User: The target is a galectin-1-like protein from Dromiciops gliroides.

Target sequence: MPMKTVFQKLNLQPGEHMKILGDIPPDAKHFRFCLGKDEINFALHFNPRFNAYGDTKLIICTSREDAICFKSQKETHFPFVPGSRVEVGIIFEGSHFTMRLPDGFQFTYPNYLNFNKIDFFGIGGDFNLKMLDFE

Starting nanobody, numbered sequentially: EVQLVESGGGLVQPGGSLRLSCAASGGTSGNLGLGWFRQAPGKEREFVAAIFSKRGVEAYADSVKGRFTISADNSKNTAYLQMNSLKPEDTAVYYCAKMNFKSLYDWGQGTLVTVSS

The two are predicted to dock like this:
């Protein structure tokens, strides 16, 4: 499934923070933020699922190497509401990513591919980008 | 306070080209990023393209990739959107924005692009 928006040559370094603001459509099924090297190599595939792939209100994080997903992690805290505008923070810490959810809840996902920078950021699914900022 | 002035809109036939300009002025230099959004009648404002000049990063919505090119002149705090191969579905009011949270909801008046035969 193609990405709605792609940022390349991002050169995101350890310690840098992305703040992402967007609108979730009222009929949203899922959306994804993909961070990594390119379109088939993601250190982080952050995938909130409202109702998709047999999951209901569940966040799935995976890694992807040469288009093959692995190291799935589930997060059941799901503060995303269809039809709302949400802010998500993603901090590339180097060894891991820290996700800041709209209600302030945080969790981490390891950088299993050990990328030393993030050059690719893709947005897909049911998420309409409204603002992006780098802290 | 940052003021953004969009220009370059107009009426064009399908397949034609237009270049939009977004000039930023005021207290903030153009060192963060500038973006283009558009709003068609009866639709929500949607992301089109962004440039973060200091990082050397450009991004495009899938619907315009390959047809639109964003660029910047940092000395003038101005971003440009070159729109080629225009289609009727590109008809919208185009808005420029600073890509940071301080400028959230501080949109200009926009510039109308109409693509029709």
């Amino acid at each position: 499934m193609p990405m709605k928006t792609v940022f390349q040559k991002l050169n995101l370094q350890p310690g840098e923070h992305m703040k992402i603001l967007g609108d979730i459509p009222p009929d949203a099924k899922h959306f994804r933020f993909c961070l990594g090297k390119d379109e088939i190599n993601f250190a982080l595939h952050f995938n909130p699922r409202f109702n998709a792939y047999g999951d209901t209100k569940l966040i799935i994080c995976t890694s992807r190497e040469d288009a093959i997903c692995f190291k799935s992690q589930k997060e059941t805290h799901f503060p995303f509401v269809p039809g709302s505008r949400v802010e998500v923070g993603i901090i590339f810490e180097g060894s891991h990513f820290t996700m800041r959810l709209p209600d302030g809840f945080q969790f981490t996902y390891p950088n299993y591919l050990n990328f030393n920078k993030i050059d690719f950021f893709g947005i897909g699914g049911d998420f309409n980008l409204k603002m992006l900022d780098f802290e | 306070e940052v003021q953004l002035v969009e220009s370059g809109g107009g009426l064009v036939q399908p397949g034609g080209s237009l270049r939009l300009s977004c000039a930023a002025s005021g207290g903030t230099s153009g060192n963060l990023g500038l973006g283009w959004f558009r709003q068609a009648p009866g639709k929500e404002r949607e992301f089109v393209a962004a440039i973060f000049s200091k990082r050397g990063v450009e991004a495009y919505a899938d619907s315009v990739k390959g047809r639109f090119t964003i660029s910047a002149d940092n000395s003038k705090n101005t971003a440009y959107l070159q729109m080629n191969s225009l289609k009727p579905e590109d008809t919208a009011v185009y808005y420029c924005a600073k890509m940071n949270f301080k400028s959230l909801y501080d949109w200009g008046q926009g510039t109308l692009v109409t693509v029709s035969s």

Expert: All structures and effects here come from comparing computed models, not from measurement.

User: The binder's F52 in CDR2 rests on target F7, L132 and F134, while F101 in CDR3 contacts target K19, L21, E87, M131 and D133. Is F52M+F101L an upgrade?

Expert: No, a large predicted downgrade, with no reliable pose. Losing aromatic surface may be the cause, but neither mutation can be singled out.

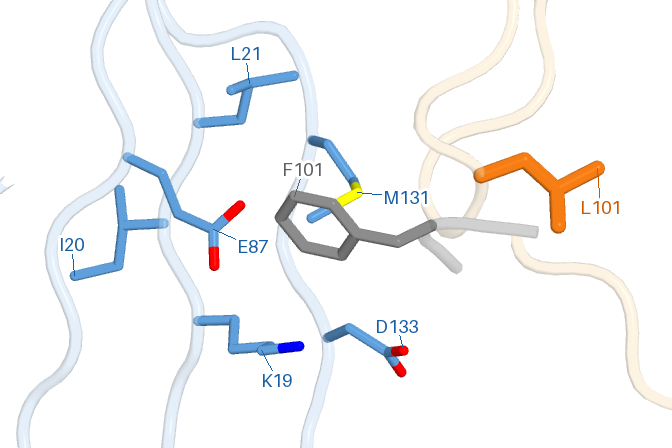
F101L by target K19, L21, M131 and D133, with the old side chain gray, the new orange and target residues blue. The close-ups each come from a single predicted structure, whose polar contacts are dashed; only those that persist from model to model count as bonds in the text.

User: Thinking about L104W in CDR3, where leucine lies against target L21 and M131. Worth it?

Expert: Probably not; predicted binding falls sharply. The complex becomes uncertain, perhaps because tryptophan is too bulky here.

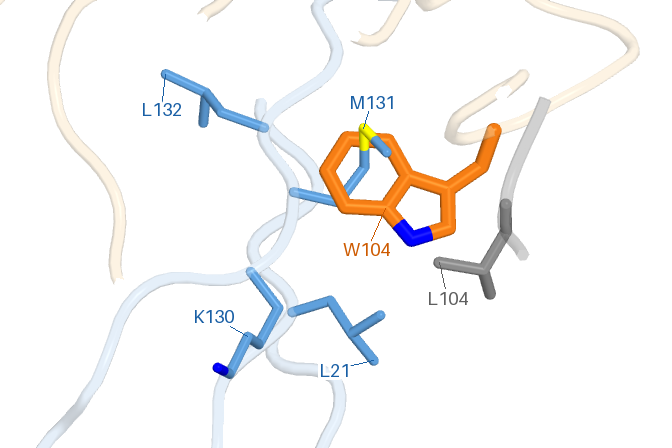
L104W laid onto the earlier pose, by target L21 and M131.

User: R55 in CDR2 forms a salt bridge with target E16, hydrogen-bonds to L10's backbone and leans on F134. K98 in CDR3 grazes target M131. Could R55L+K98N weaken the interaction?

Expert: Yes, greatly, in the prediction, and no dependable pose emerges. Leucine cannot supply arginine's charge or hydrogen bond, though K98N may contribute.

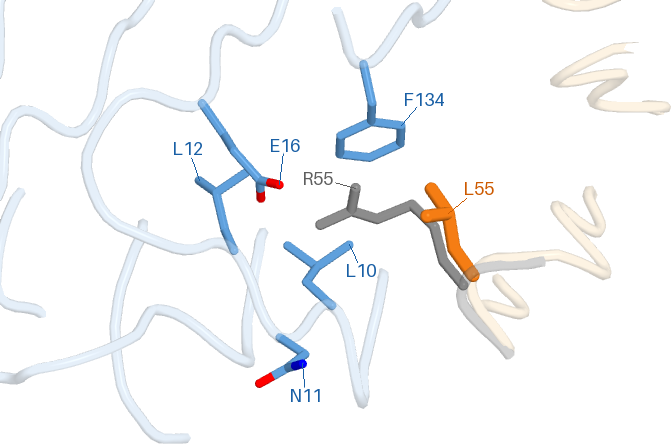
R55L by target L10, E16 and F134.

User: Tell me what R55Y+A59I does to affinity. It replaces that arginine and a CDR2 alanine touching target F7.

Expert: It lowers predicted affinity steeply, leaving the placement unresolved. A lost salt bridge, crowding at F7 or both could explain it.

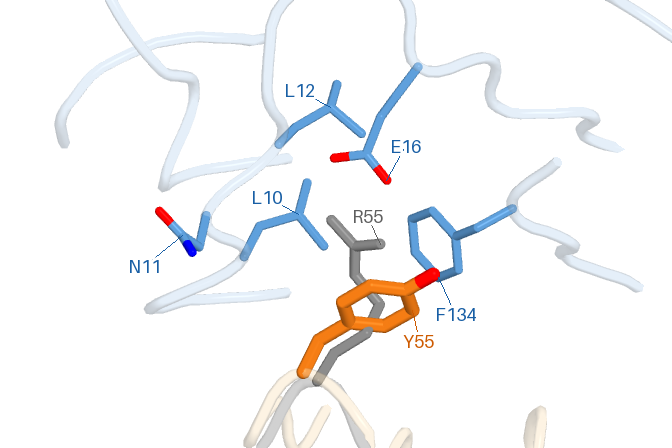
R55Y laid onto the earlier pose, by target L10, E16 and F134.

User: True or false: F52H alone, at the contact with target F7, L132 and F134, would favor binding.

Expert: False; it is predicted to disfavor binding strongly, with no trustworthy pose. A smaller, polar ring probably suits this hydrophobic patch poorly.

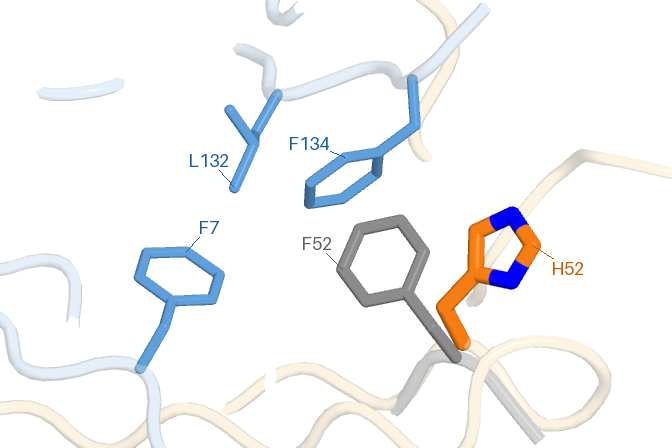
F52H by target F7, L132 and F134.

User: F101 spreads across target K19, L21, E87 and M131 and bonds to D133's backbone. Y105 in CDR3 hydrogen-bonds to target R85. Is F101R+Y105G an upgrade?

Expert: Yes, a large predicted upgrade, and it becomes the incumbent. R101 hydrogen-bonds to target K130's backbone and lies along M131, while G105 makes no lasting contact. Binder M99 gains a backbone pairing with target L132, and L104 reaches target R85. CDR3 seems to resettle, though the credit cannot be divided.

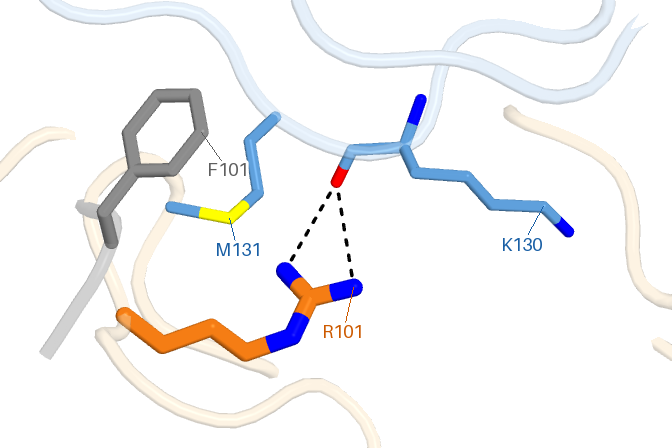
F101R by target K130 and M131, with the old binder laid onto the new pose.

User: Thinking about N100T in CDR3, where asparagine sits against target D133. Worth it?

Expert: Probably not; binding is predicted to fall. T100 only brushes target M131. Binder R45 loses its bond to target K130's backbone, and L104 loses target R85. Branched threonine may shift the loop.

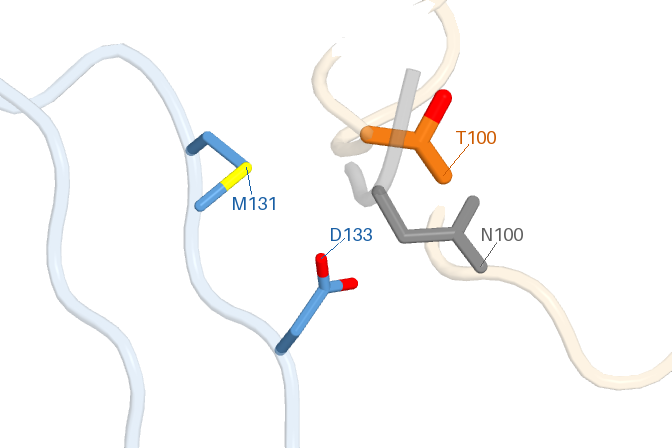
N100T by target M131 and D133.

User: E58 in CDR2 skims target V6 and Q8. Could E58T weaken the interaction?

Expert: Unlikely; predicted binding stays similar, and the incumbent stands. T58 skims the same residues plus F7, suggesting this side chain matters little.

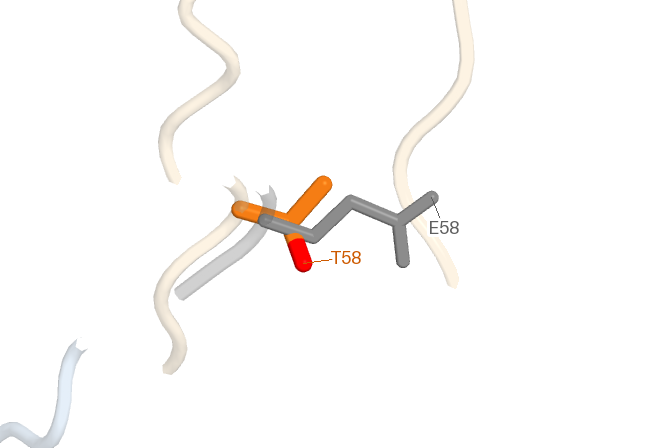
E58T, with no target residue close enough to draw.

User: Tell me what N100H does to affinity, again at the contact with target D133.

Expert: It lowers predicted affinity. H100 makes only glancing contact with target M131 and D133, so the ring may fit less snugly than asparagine's amide.

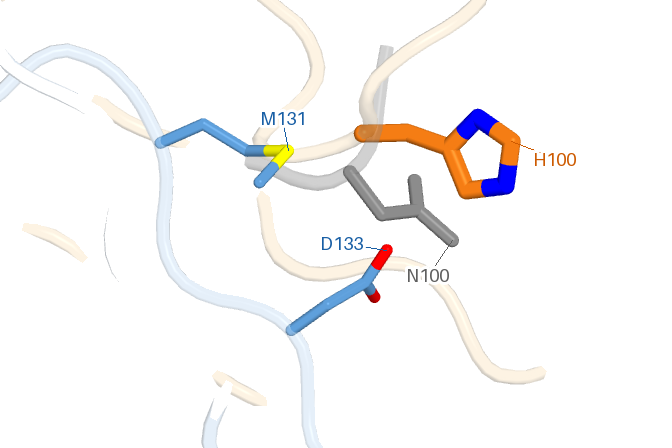
N100H by target M131 and D133.

User: R101 holds target K130's backbone and M131. True or false: R101V would favor binding.

Expert: False; a large loss is predicted. V101 sits against target K19 and L21 instead. Valine has neither arginine's reach nor its hydrogen-bond donors, which suggests arginine contributed to the earlier gain.

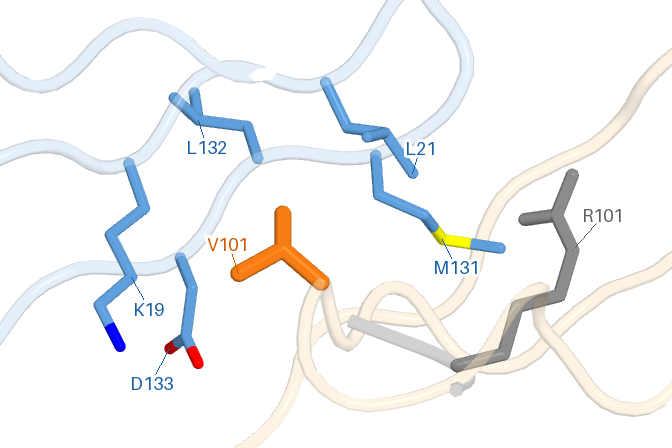
R101V by target K19, L21 and M131, with the old binder laid onto the new pose.

User: R55 engages target E16, L10 and F134, and A59 meets target F7. Is R55Y+A59K an upgrade over the incumbent?

Expert: No, a severe predicted downgrade, without a credible pose. Again the salt bridge goes as position 59 grows, so the causes remain entangled.

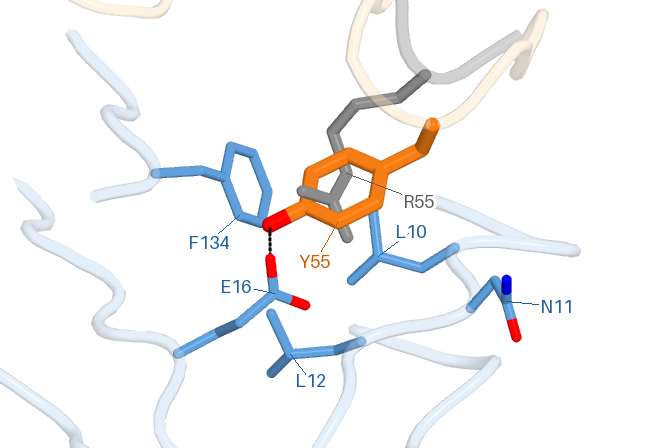
R55Y by target L10, E16 and F134.

User: Thinking about M99L+L104Y in CDR3. M99 touches target M131 and pairs with L132's backbone; L104 contacts target L21, R85, K130 and M131. Worth it?

Expert: Probably not; weaker binding is expected. L99 keeps the backbone pairing and Y104 keeps L21 and R85, but both lose M131, and Y104 also loses K130. Leaving M131's hydrophobic side chain less covered may be the cost.

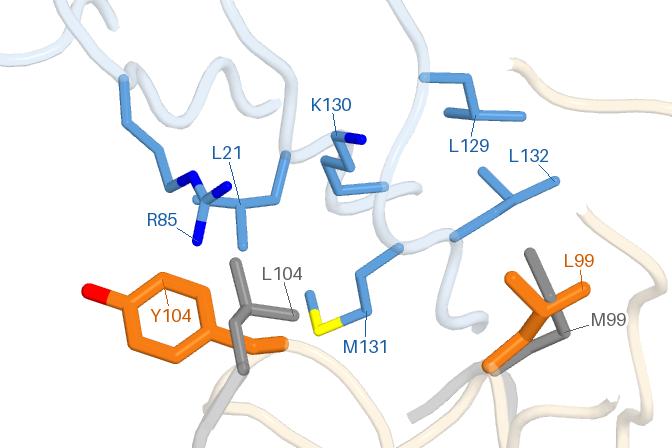
M99L+L104Y by target L21, R85, M131 and L132.

User: Could A59V alone, at the contact with target F7, weaken the interaction?

Expert: Yes, the predicted weakening is large, and the model finds no convincing pose. There seems to be room for little beyond a methyl group, which could also account for the designs with isoleucine or lysine here.

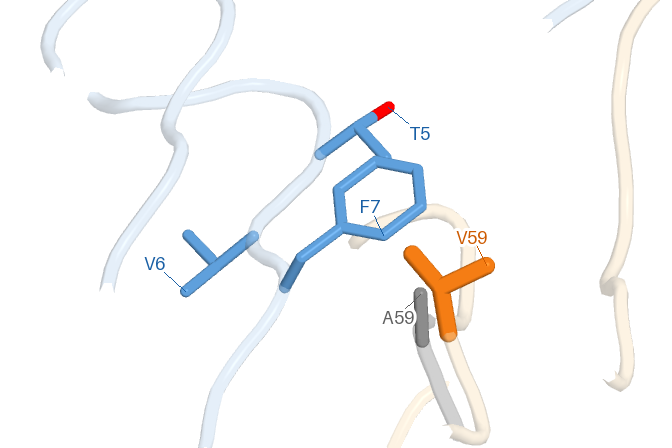
A59V by target T5, V6 and F7.

User: K102 in CDR3 just grazes target M131. Tell me what K102R does to affinity.

Expert: It raises predicted affinity greatly, making this the incumbent. R102 has no consistent target contact in this design, so its own contacts do not explain the gain. Elsewhere, binder E58 pairs backbones with target Q8 and N100 hydrogen-bonds to target D133, suggesting an indirect effect.

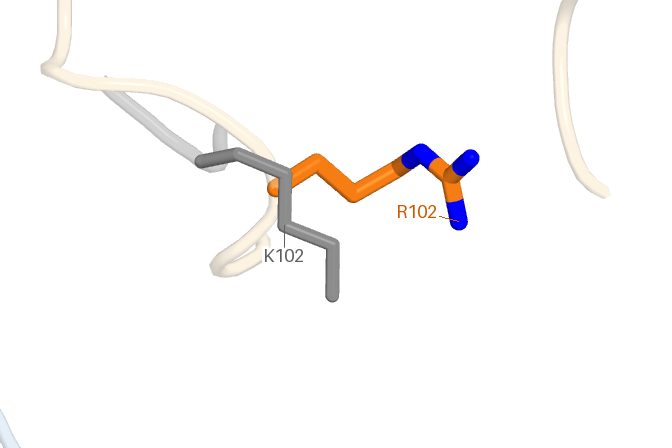
K102R, with no target residue close enough to draw.

User: F52 now rests on target L132 and F134. True or false: F52S would favor binding.

Expert: False; predicted binding drops heavily and the pose becomes unreliable. Small, polar serine probably leaves the hydrophobic patch exposed.

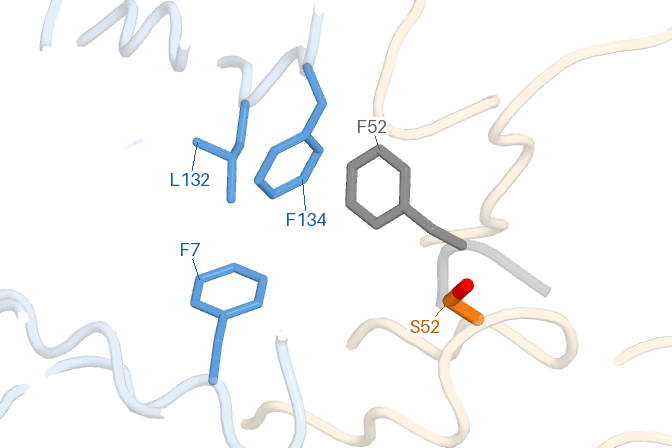
F52S by target F7, L132 and F134.

User: N100 hydrogen-bonds to target D133, and L104 now only brushes target R85 and M131. Is N100K+L104M an upgrade?

Expert: No, a large predicted downgrade. K100 touches D133 without the hydrogen bond, while M104 contacts target L21, R85, K130 and M131. Binder F52, R55 and R101 gain contacts, but V57 loses target F7 and E58 loses its pairing with target Q8. The lost bonds may outweigh the added packing, though neither mutation is isolated.

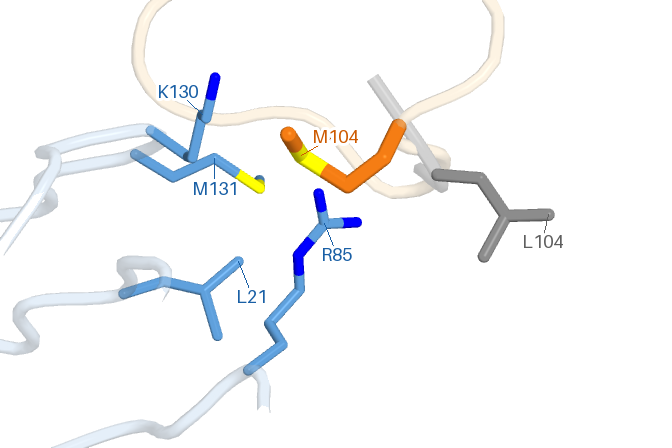
L104M by target L21, R85, K130 and M131.

User: Thinking about V57T in CDR2, where valine sits against target F7 and L10. Worth it?

Expert: Probably, yes. A gain in binding is predicted, so it becomes the incumbent. T57 keeps both contacts, touches target K9 and hydrogen-bonds to its backbone, while R55 adds a bond to target N11's backbone. Threonine likely preserves valine's fit while adding a useful hydroxyl.

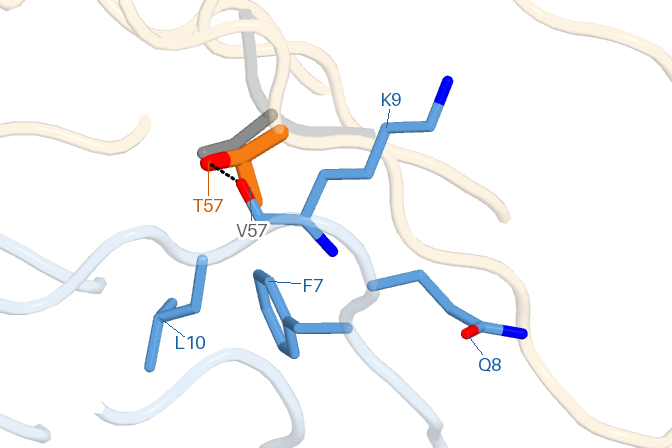
V57T by target F7, K9 and L10.

User: Which design is best overall, and what does this target want?

Expert: The best carries V57T+F101R+K102R+Y105G, with a confident modelled interface and far better predicted binding than the start.

Final sequence: EVQLVESGGGLVQPGGSLRLSCAASGGTSGNLGLGWFRQAPGKEREFVAAIFSKRGTEAYADSVKGRFTISADNSKNTAYLQMNSLKPEDTAVYYCAKMNRRSLGDWGQGTLVTVSS

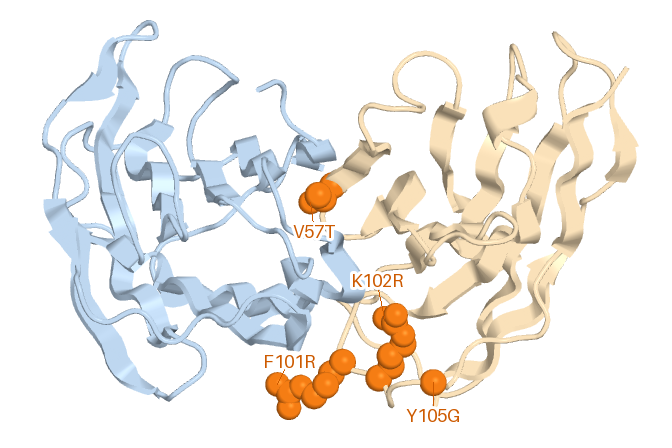
The final complex, target pale blue and binder pale orange, with side chains changed from the start as orange spheres.

In CDR2, the predictions favor phenylalanine at 52 for target L132 and F134, little alanine at 59 against target F7, and threonine at 57 for target K9's backbone. Arginine at 55 suits target E16, though it is never replaced alone. Binder E58, Y60 and D62 pair backbones with target Q8, V6 and K4, and position 58 also tolerates threonine. From the framework, F37, R45 and F47 engage target K130, L129 and T5, and K65 forms a salt bridge with target E39.

In CDR3, they favor asparagine at 100 for target D133, methionine at 99 and leucine at 104 around target M131, and arginines at 101 and 102, alongside glycine at 105. The arginines' roles are less certain: in the final model R102 holds target K130's backbone, while R101 sits near the like-charged target K19.

The predictions argue against smaller or polar residues at 52, larger ones at 59, valine at 101, bulky aromatics at 104 and replacing asparagine at 100.